The target is a peptidase M17 leucyl aminopeptidase N-terminal domain-containing protein from Halomonas.

Target sequence: MEFSVQTANPAKTETACLLVPVFKGSDLLPTVAKLDDASERLIGQLLERGDFDAALGNVQMVPFAPGLGAERILLVGLGEREKCQEAAFIKALDAAMAALVKLLSTKPV

Starting nanobody, numbered sequentially along its chain: QVQLQESGGGLVQPGGSLRLSCAASGDISNVHMMGWYRQAPGHQRELVAVKYRSGGTQYTESVKGRFTISRDNARKMVYLQMNSLKPEDTAVYYCNAVPFEPLDDYFPVNTYWGQGTQVTVSS

Modelled complex:
């Protein structure tokens, strides 16, 4: 049986969209690294290939999320880790929510 | 949890005004995005207006200058003031909320919808 005491597994979270913040550079936040591992390095490969630039407020909808419970991932750039404060984080969330507006206009809830 | 209930719809002549209200229960201050969407018969649901946590707004082009979204945190209400109404504004209008519920370093996106209120603009 499971012996882990973790109460949430991000890779098994079932949702239409999983919002995932990332910084510039190759280092992923610990929970995001778990998502990356479970998805055969989906997030890491996008960053390494330059297909997603994690500049503050940049977003990318990834319409497939293999290995994850989420149907899709929305990547949200946080910019430079050393510059990320509350105001920057809120700006990134605003950009992410603006990208979701189109999805909410056509998708049933 | 957030629960939403719309009111204020009705029949109005072209050029008229209506104010839609959305009563929210639960902690509305944790809602990152609230908005109004509309759906006319035979059409997909479309954005009308949203208000972000930052205070910024977004409107669909056809309502800019005529509609205003606002929020009253003390009364846990959000409003859509609709002026200069046109027949093409006829639709069921839905209130929407997207909460801010972080889980560690990631956010499952959940949304809440009201039941809708009918707005009919005709002579």
């Amino acid at each position: 049986m499971e012996f882990s005491v973790q109460t949430a597994n991000p890779a098994k979270t079932e949702t239409a969209c999983l919002l995932v913040p990332v910084f510039k550079g190759s280092d992923l936040l610990p929970t995001v690294a778990k998502l990356d591992d479970a998805s055969e390095r989906l997030i890491g490969q996008l960053l390494e290939r330059g297909d997603f630039d994690a500049a503050l407020g940049n977003v990318q909808m990834v319409p497939f999320a293999p290995g994850l419970g989420a149907e899709r991932i929305l990547l949200v750039g946080l910019g430079e880790r050393e510059k990320c404060q509350e105001a920057a984080f809120i700006k990134a969330l605003d950009a992410a929510m603006a990208a979701l507006v189109k999805l909410l206009s056509t998708k049933p809830v | 949890q957030v629960q939403l209930q719309e009111s204020g719809g009705g029949l109005v002549q072209p050029g008229g005004s209506l104010r839609l209200s959305c009563a929210a229960s639960g902690d509305i201050s944790n809602v990152h995005m609230m908005g109004w969407y509309r759906q006319a018969p035979g059409h997909q649901r479309e954005l009308v207006a949203v208000k972000y946590r930052s205070g910024g707004t977004q409107y669909t082009e056809s309502v800019k200058g005529r509609f205003t979204i606002s929020r009253d945190n003390a009364r846990k209400m959000v409003y859509l003031q609709m002026n200069s109404l046109k027949p093409e504004d006829t639709a069921v209008y839905y209130c929407n909320a997207v909460p801010f519920e972080p889980l560690d370093d990631y956010f499952p996106v959940n949304t809440y919808w009201g039941q809708g209120t009918q707005v009919t603009v005709s002579s």

All structures and changes in binding described here are computed, and none has been checked by experiment.

## Mutant 1: Y106R and F107Y

The starting nanobody is the first baseline, and both substitutions fall in its CDR3. Y106 touches target P10, L18 and T31 and hydrogen-bonds to T13. F107 lies against target L19, P21 and F89, pairing its backbone with that of L19. Predicted binding is reduced, and no reliable complex emerges. A charged arginine may be ill suited to the largely nonpolar surface under the tyrosine.

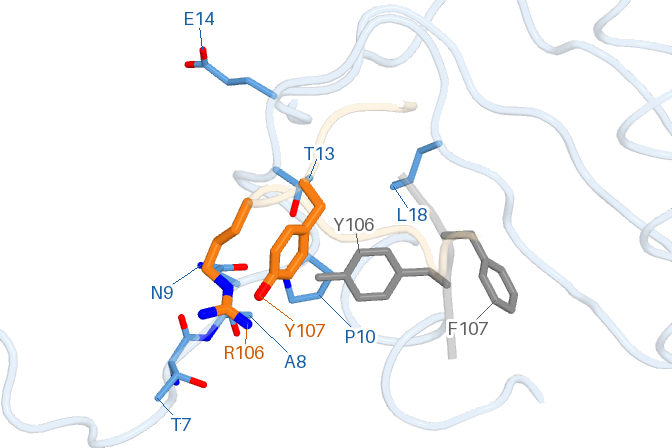
Y106R and F107Y laid onto the baseline pose near target P10, T13 and L18, with old side chains gray, new ones orange and target residues blue. In every panel, a dashed line is a polar contact in that particular model; the text goes by what most predictions agree on, which may be fewer bonds.

## Mutant 2: V50W

In CDR2, V50 rests against target V101. Tryptophan is predicted to impair binding severely. The mutant cannot be placed with confidence, perhaps because an indole needs more room than the target helix leaves.

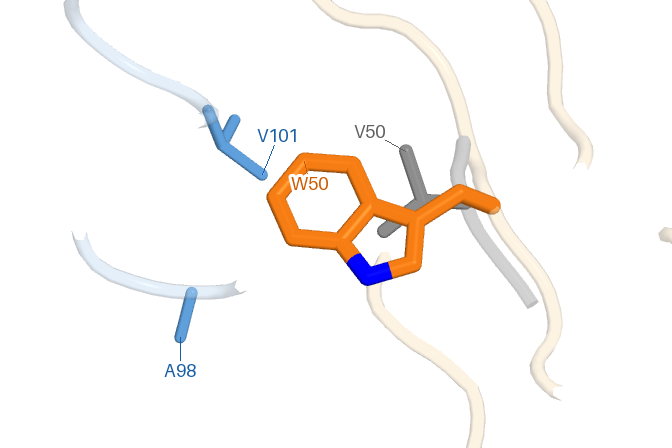
V50W superimposed on the baseline pose, beside target A98 and V101.

## Mutant 3: Y106R and F107L

This pair removes both the ring of Y106, which meets target P10, T13, L18 and T31, and that of F107, which meets L19, P21 and F89. Predicted binding is greatly reduced, leaving no trustworthy pose. The loss exceeds that of mutant 1, suggesting that a ring at 107 matters when arginine occupies 106.

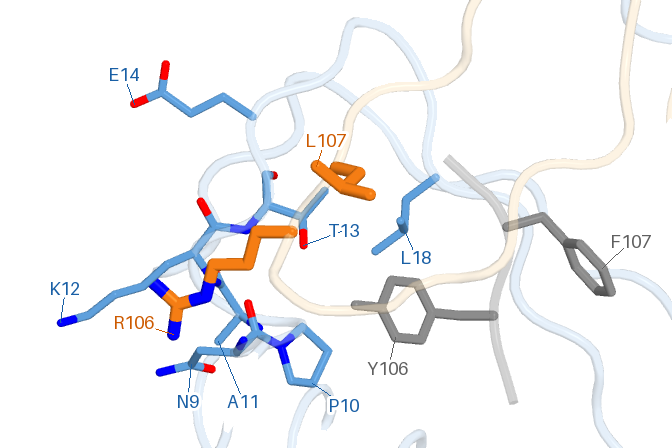
Y106R and F107L on the baseline pose, near target P10, T13 and L18.

## Mutant 4: F100W

F100 of CDR3 contacts the target's helical residues F89 and L93. Enlarging it to tryptophan is predicted to be very harmful. The resulting binding geometry is uncertain, but since both residues are aromatic, size or shape is the likely difficulty.

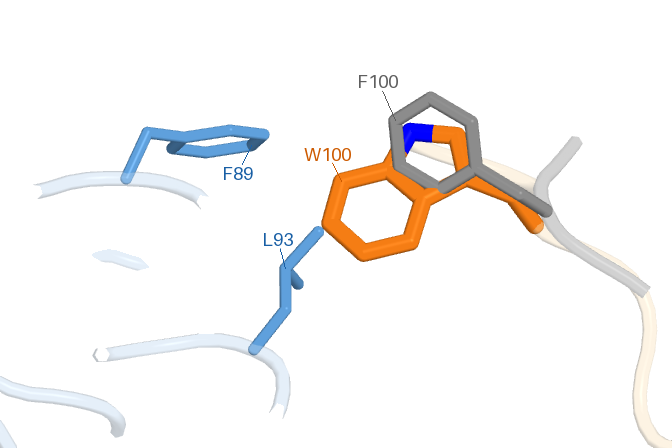
F100W overlaid on the baseline pose, with target F89 and L93.

## Mutant 5: Y106F and F107Y

These substitutions take the hydroxyl from Y106, which hydrogen-bonds to target T13, and add one to F107, beside target L19, P21 and F89. Predicted binding is essentially unchanged, and the baseline stays. F106 still touches T13 without the hydrogen bond, while Y107 keeps its predecessor's contacts. The rings seem to matter more than the hydroxyls, which points to arginine as the trouble in mutant 1.

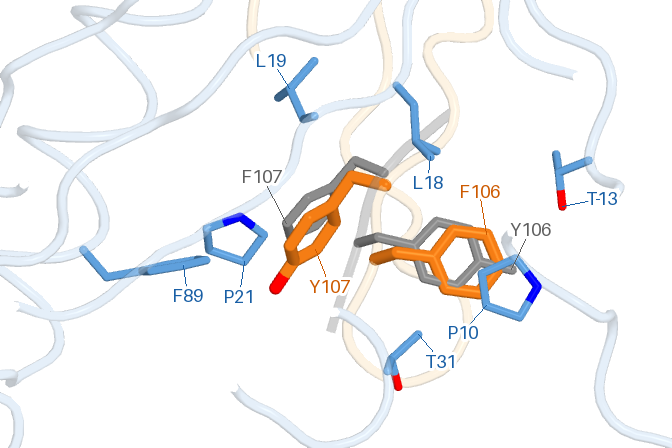
Y106F and F107Y among target P10, T13, L18, L19, P21, T31 and F89.

## Mutant 6: S54E

S54 in CDR2 forms a hydrogen bond with target D94. With glutamate in its place, predicted binding is reduced and the pose becomes uncertain. Repulsion is a plausible cause, since a small hydrogen-bond donor gives way to a carboxylate next to another carboxylate.

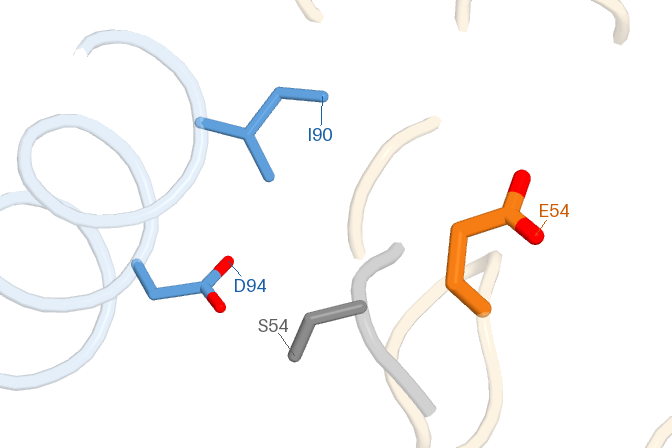
S54E laid onto the baseline pose, near target I90 and D94.

## Mutant 7: V98Y

V98, early in CDR3, leans on target M97. Tyrosine is predicted to impair binding sharply. There is no dependable structure to inspect, but the long, rigid ring probably overfills a space suited to valine.

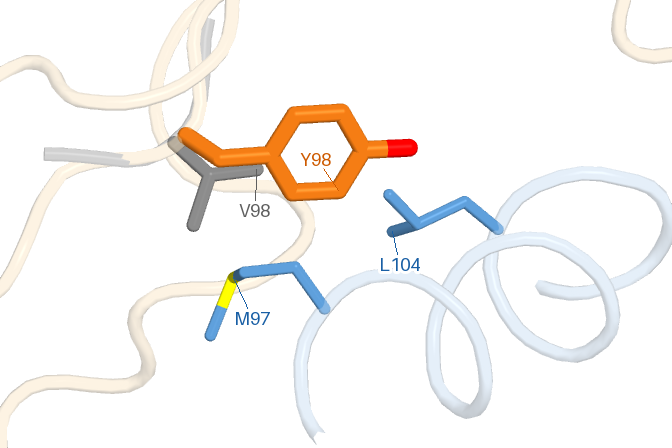
V98Y on the baseline pose, with target M97 and L104.

## Mutant 8: P108V

P108 touches target T13 and L18. Its CDR3 neighbors, F107 and V109, make backbone hydrogen bonds to the target strand at L19 and C17. Valine is predicted to improve binding greatly, and this mutant becomes the baseline.

V108 contacts target T15. Binder F100 trades target F89 for L19 and M97, binder M33 gains target L100, and binder H32 draws away from target L93. Valine favors extended conformations and has the backbone NH that proline lacks, so it may let this segment lie more comfortably along the target strand.

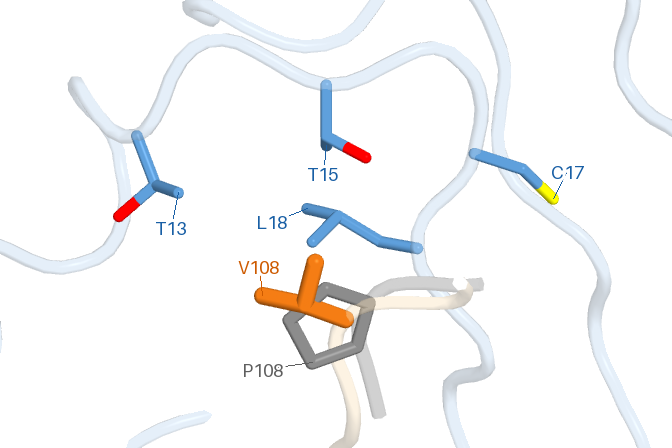
P108V beside target T13, T15, C17 and L18.

## Mutant 9: Y106F

In the new baseline, Y106 sits among target L18, V20, T31, V32 and L35, with no hydrogen bond to T13. Removing its hydroxyl is predicted to be harmless, though the substitution is not carried forward here. F106 keeps these neighbors and adds P10, while binder D105 loses its hydrogen bonding to target T31. This mostly hydrophobic patch appears to have little use for the hydroxyl.

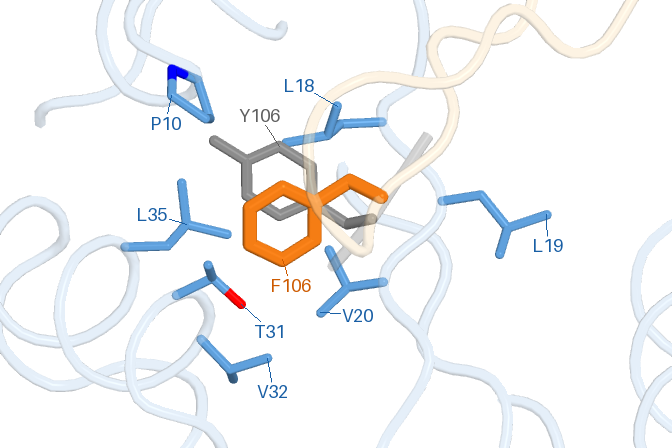
Y106F surrounded by target P10, L18, V20, T31, V32 and L35.

## Mutant 10: H32R and Y106F

H32 in CDR1 now only grazes target L93 and M97. Its replacement by arginine is combined with Y106F, in the hydrophobic patch just described. Predicted binding is improved, and both substitutions enter the baseline.

R32 lies against target M97, F106 again adds target P10, and binder F107 reaches target L93. Because Y106F alone makes little difference, the gain probably depends on arginine, whose long aliphatic stem may reach the methionine more easily than histidine does.

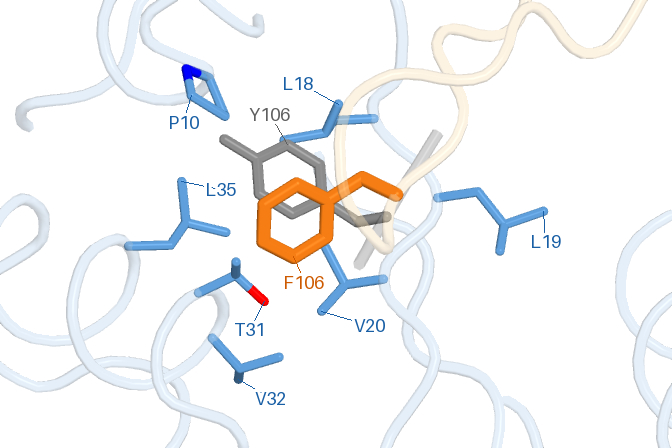
The Y106F substitution of this pair, with target P10, L18, V20, T31, V32 and L35.

## Mutant 11: M33V

M33 of CDR1 spans target M97 and V101, a helical turn apart. Shortening it to valine is predicted to be harmful. V33 retains only V101, and although binder V50 and Y52 also close in on that residue, they apparently cannot make up for methionine's reach to M97.

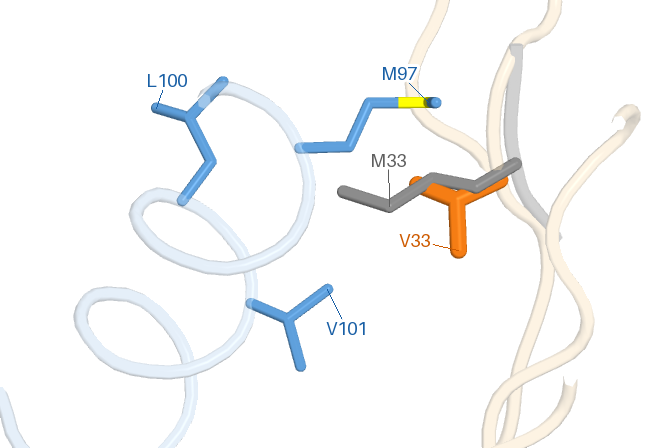
M33V facing target M97, L100 and V101.

## Mutant 12: F106L

The ring of F106 contacts target P10, L18, V20, T31, V32 and L35. Leucine leaves predicted binding about the same, and phenylalanine is retained. L106 gives up P10 and L18 but holds the rest, while binder D105 regains a hydrogen bond to the backbone of target T31. In this background, a hydrophobic side chain seems sufficient even without a ring.

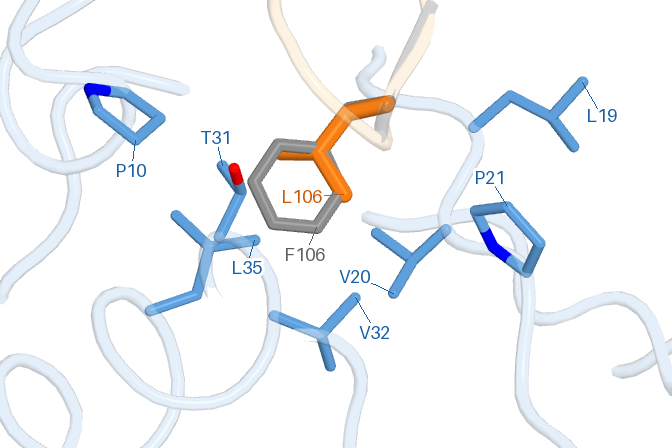
F106L near target P10, V20, T31, V32 and L35.

## Mutant 13: Q58S

Q58 in CDR2 makes only glancing contact with target V101. Serine is predicted to be harmless but offers no clear gain, so the baseline stands. S58 has no persistent partner on the target, as might be expected of a peripheral position.

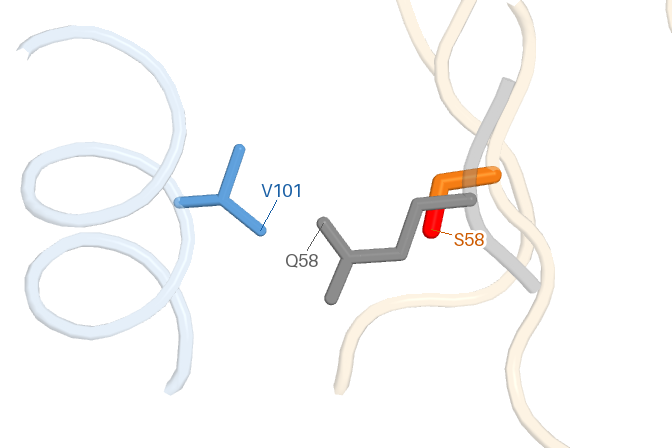
Q58S and target V101.

## Mutant 14: F107L

F107 now contacts target L19, F89 and L93, and bonds to the backbone of L19. Predicted binding is practically unchanged with leucine, which is not adopted. L107 loses F89 and L93 but preserves both the packing and the hydrogen bond at L19. New contacts nearby, from binder F106 to target P21 and from binder V108 to target T13, may compensate. The contrast with mutant 3 suggests that tolerance of leucine depends on the neighboring residues.

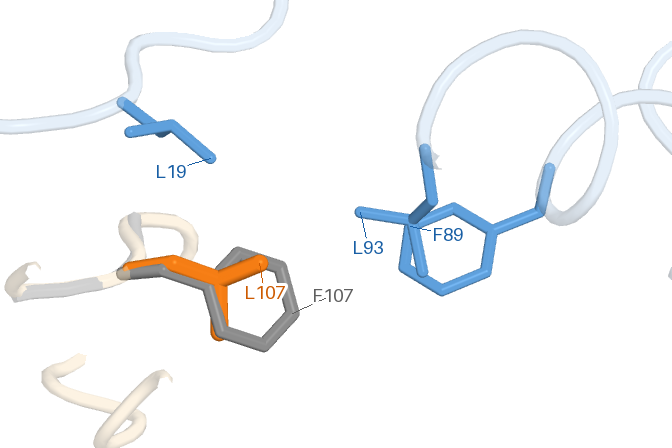
F107L with target L19, F89 and L93.

## Mutant 15: F100V and F106W

One CDR3 side chain shrinks and another grows. F100 bridges target L19 on the strand and L93, M97 and L100 on the helix, while F106 occupies the patch around target V20, V32 and L35. Together the substitutions are predicted to impair binding severely.

V100 keeps only M97. W106 touches target P10, T13, L18 and T31 but no longer V20, V32 or L35, and binder L103 and D104 lose target P10. Poorer hydrophobic packing at either site could be responsible, and their shares cannot be separated.

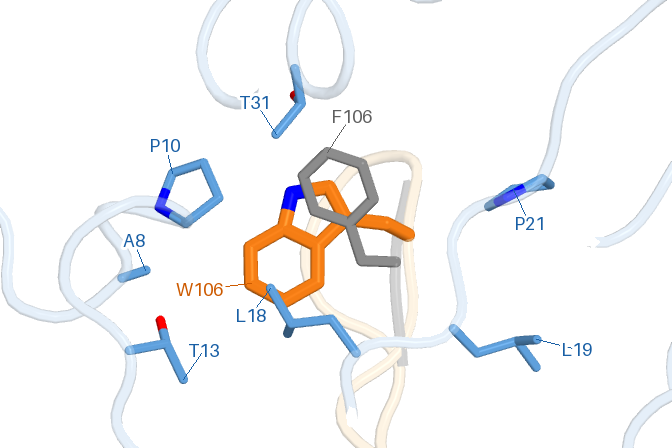
The F106W substitution of this pair, near target P10, T13, L18 and T31.

## Mutant 16: T111I

Near the end of CDR3, T111 touches target L104. Isoleucine is predicted to be helpful and joins the baseline. I111 meets the same leucine, while binder M33 picks up target L100 and binder L103 picks up target A8. Isoleucine keeps threonine's branched shape but replaces its hydroxyl with hydrocarbon, probably a better match for a nonpolar partner.

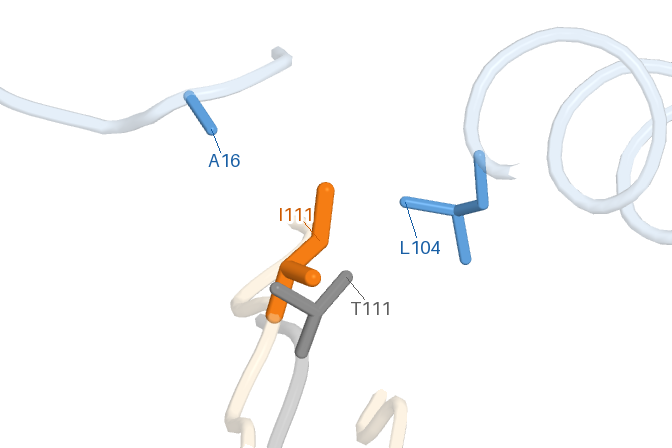
T111I beside target A16 and L104.

## Mutant 17: Y52F

Y52 in CDR2 lies against target M97. Without its hydroxyl, predicted binding is effectively unchanged, and tyrosine stays. F52 makes the same contact, so the ring appears to be the part that counts.

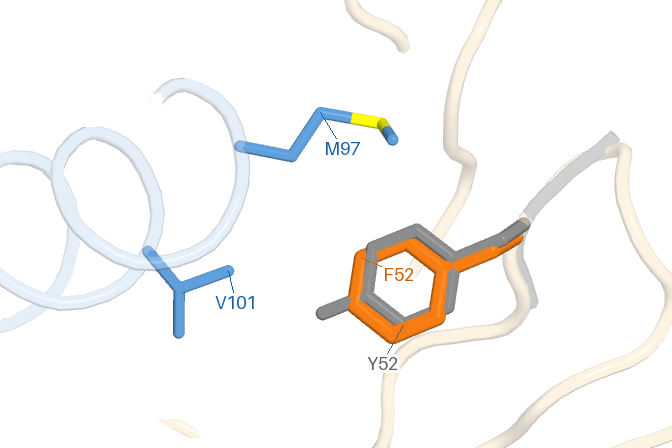
Y52F with target M97 and V101.

## Mutant 18: D104L and F107L

Leucines replace two CDR3 residues: D104, which touches target T31, and F107, which touches target L19, F89 and L93. The pair is predicted to be harmless but is not carried forward. Binder L104 keeps T31 and adds target P10, while L107 again holds only L19, including the backbone hydrogen bond. Since F107L alone has little effect on an earlier baseline, the charge at binder position 104 is probably dispensable.

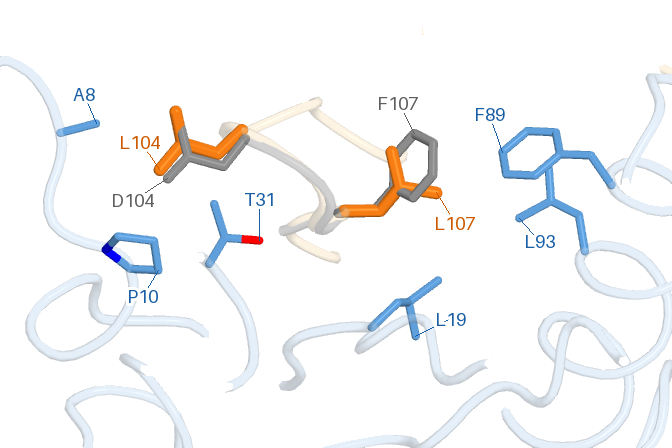
D104L and F107L among target P10, L19, T31, F89 and L93.

## What the target asks of a binder

The best design is mutant 16, which carries H32R, Y106F, P108V and T111I. Its modelled interface is confident, and its predicted binding is greatly improved over the start.

Final sequence: QVQLQESGGGLVQPGGSLRLSCAASGDISNVRMMGWYRQAPGHQRELVAVKYRSGGTQYTESVKGRFTISRDNARKMVYLQMNSLKPEDTAVYYCNAVPFEPLDDFFVVNIYWGQGTQVTVSS

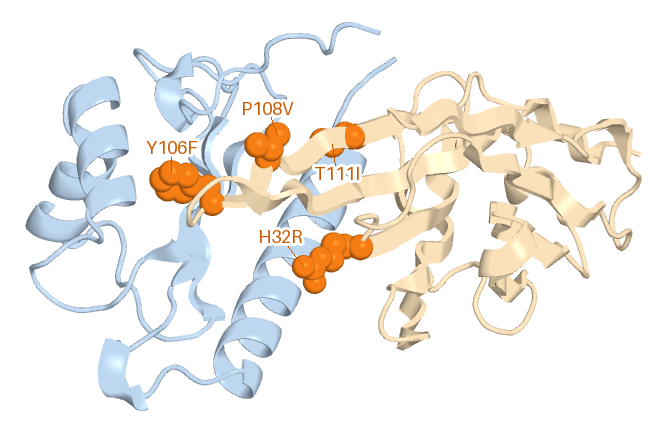
The whole final complex, with the target pale blue, the binder pale orange and the side chains of H32R, Y106F, P108V and T111I as orange spheres.

The predictions favor a CDR3 that pairs with the target strand and covers the hydrophobic surfaces around it. The backbones of binder positions 107 and 109 bond to target L19 and C17, and valine in place of the intervening proline gives the largest predicted gain. Position 106 suits phenylalanine, tyrosine or leucine against target V20, V32 and L35. Position 107 accepts phenylalanine or tyrosine, and leucine too in the later baselines.

Along the target helix from L93 to L104, the predictions favor phenylalanine at binder position 100, methionine's reach at 33 and isoleucine at 111, with framework Y37 and W113 also covering target L104. Arginine appears preferable to histidine at 32, although it is not among the final design's steady contacts. The hydroxyls at 52 and 106 and the glutamine at 58 seem optional.

The substitutions to avoid, by these predictions, are large rings in place of the binder's V50 and V98, tryptophan at 100, valine at 33 and glutamate at 54, opposite target D94. Arginine at 106 and the pairing of F100V with F106W are also disfavored, though that evidence comes only from double mutants.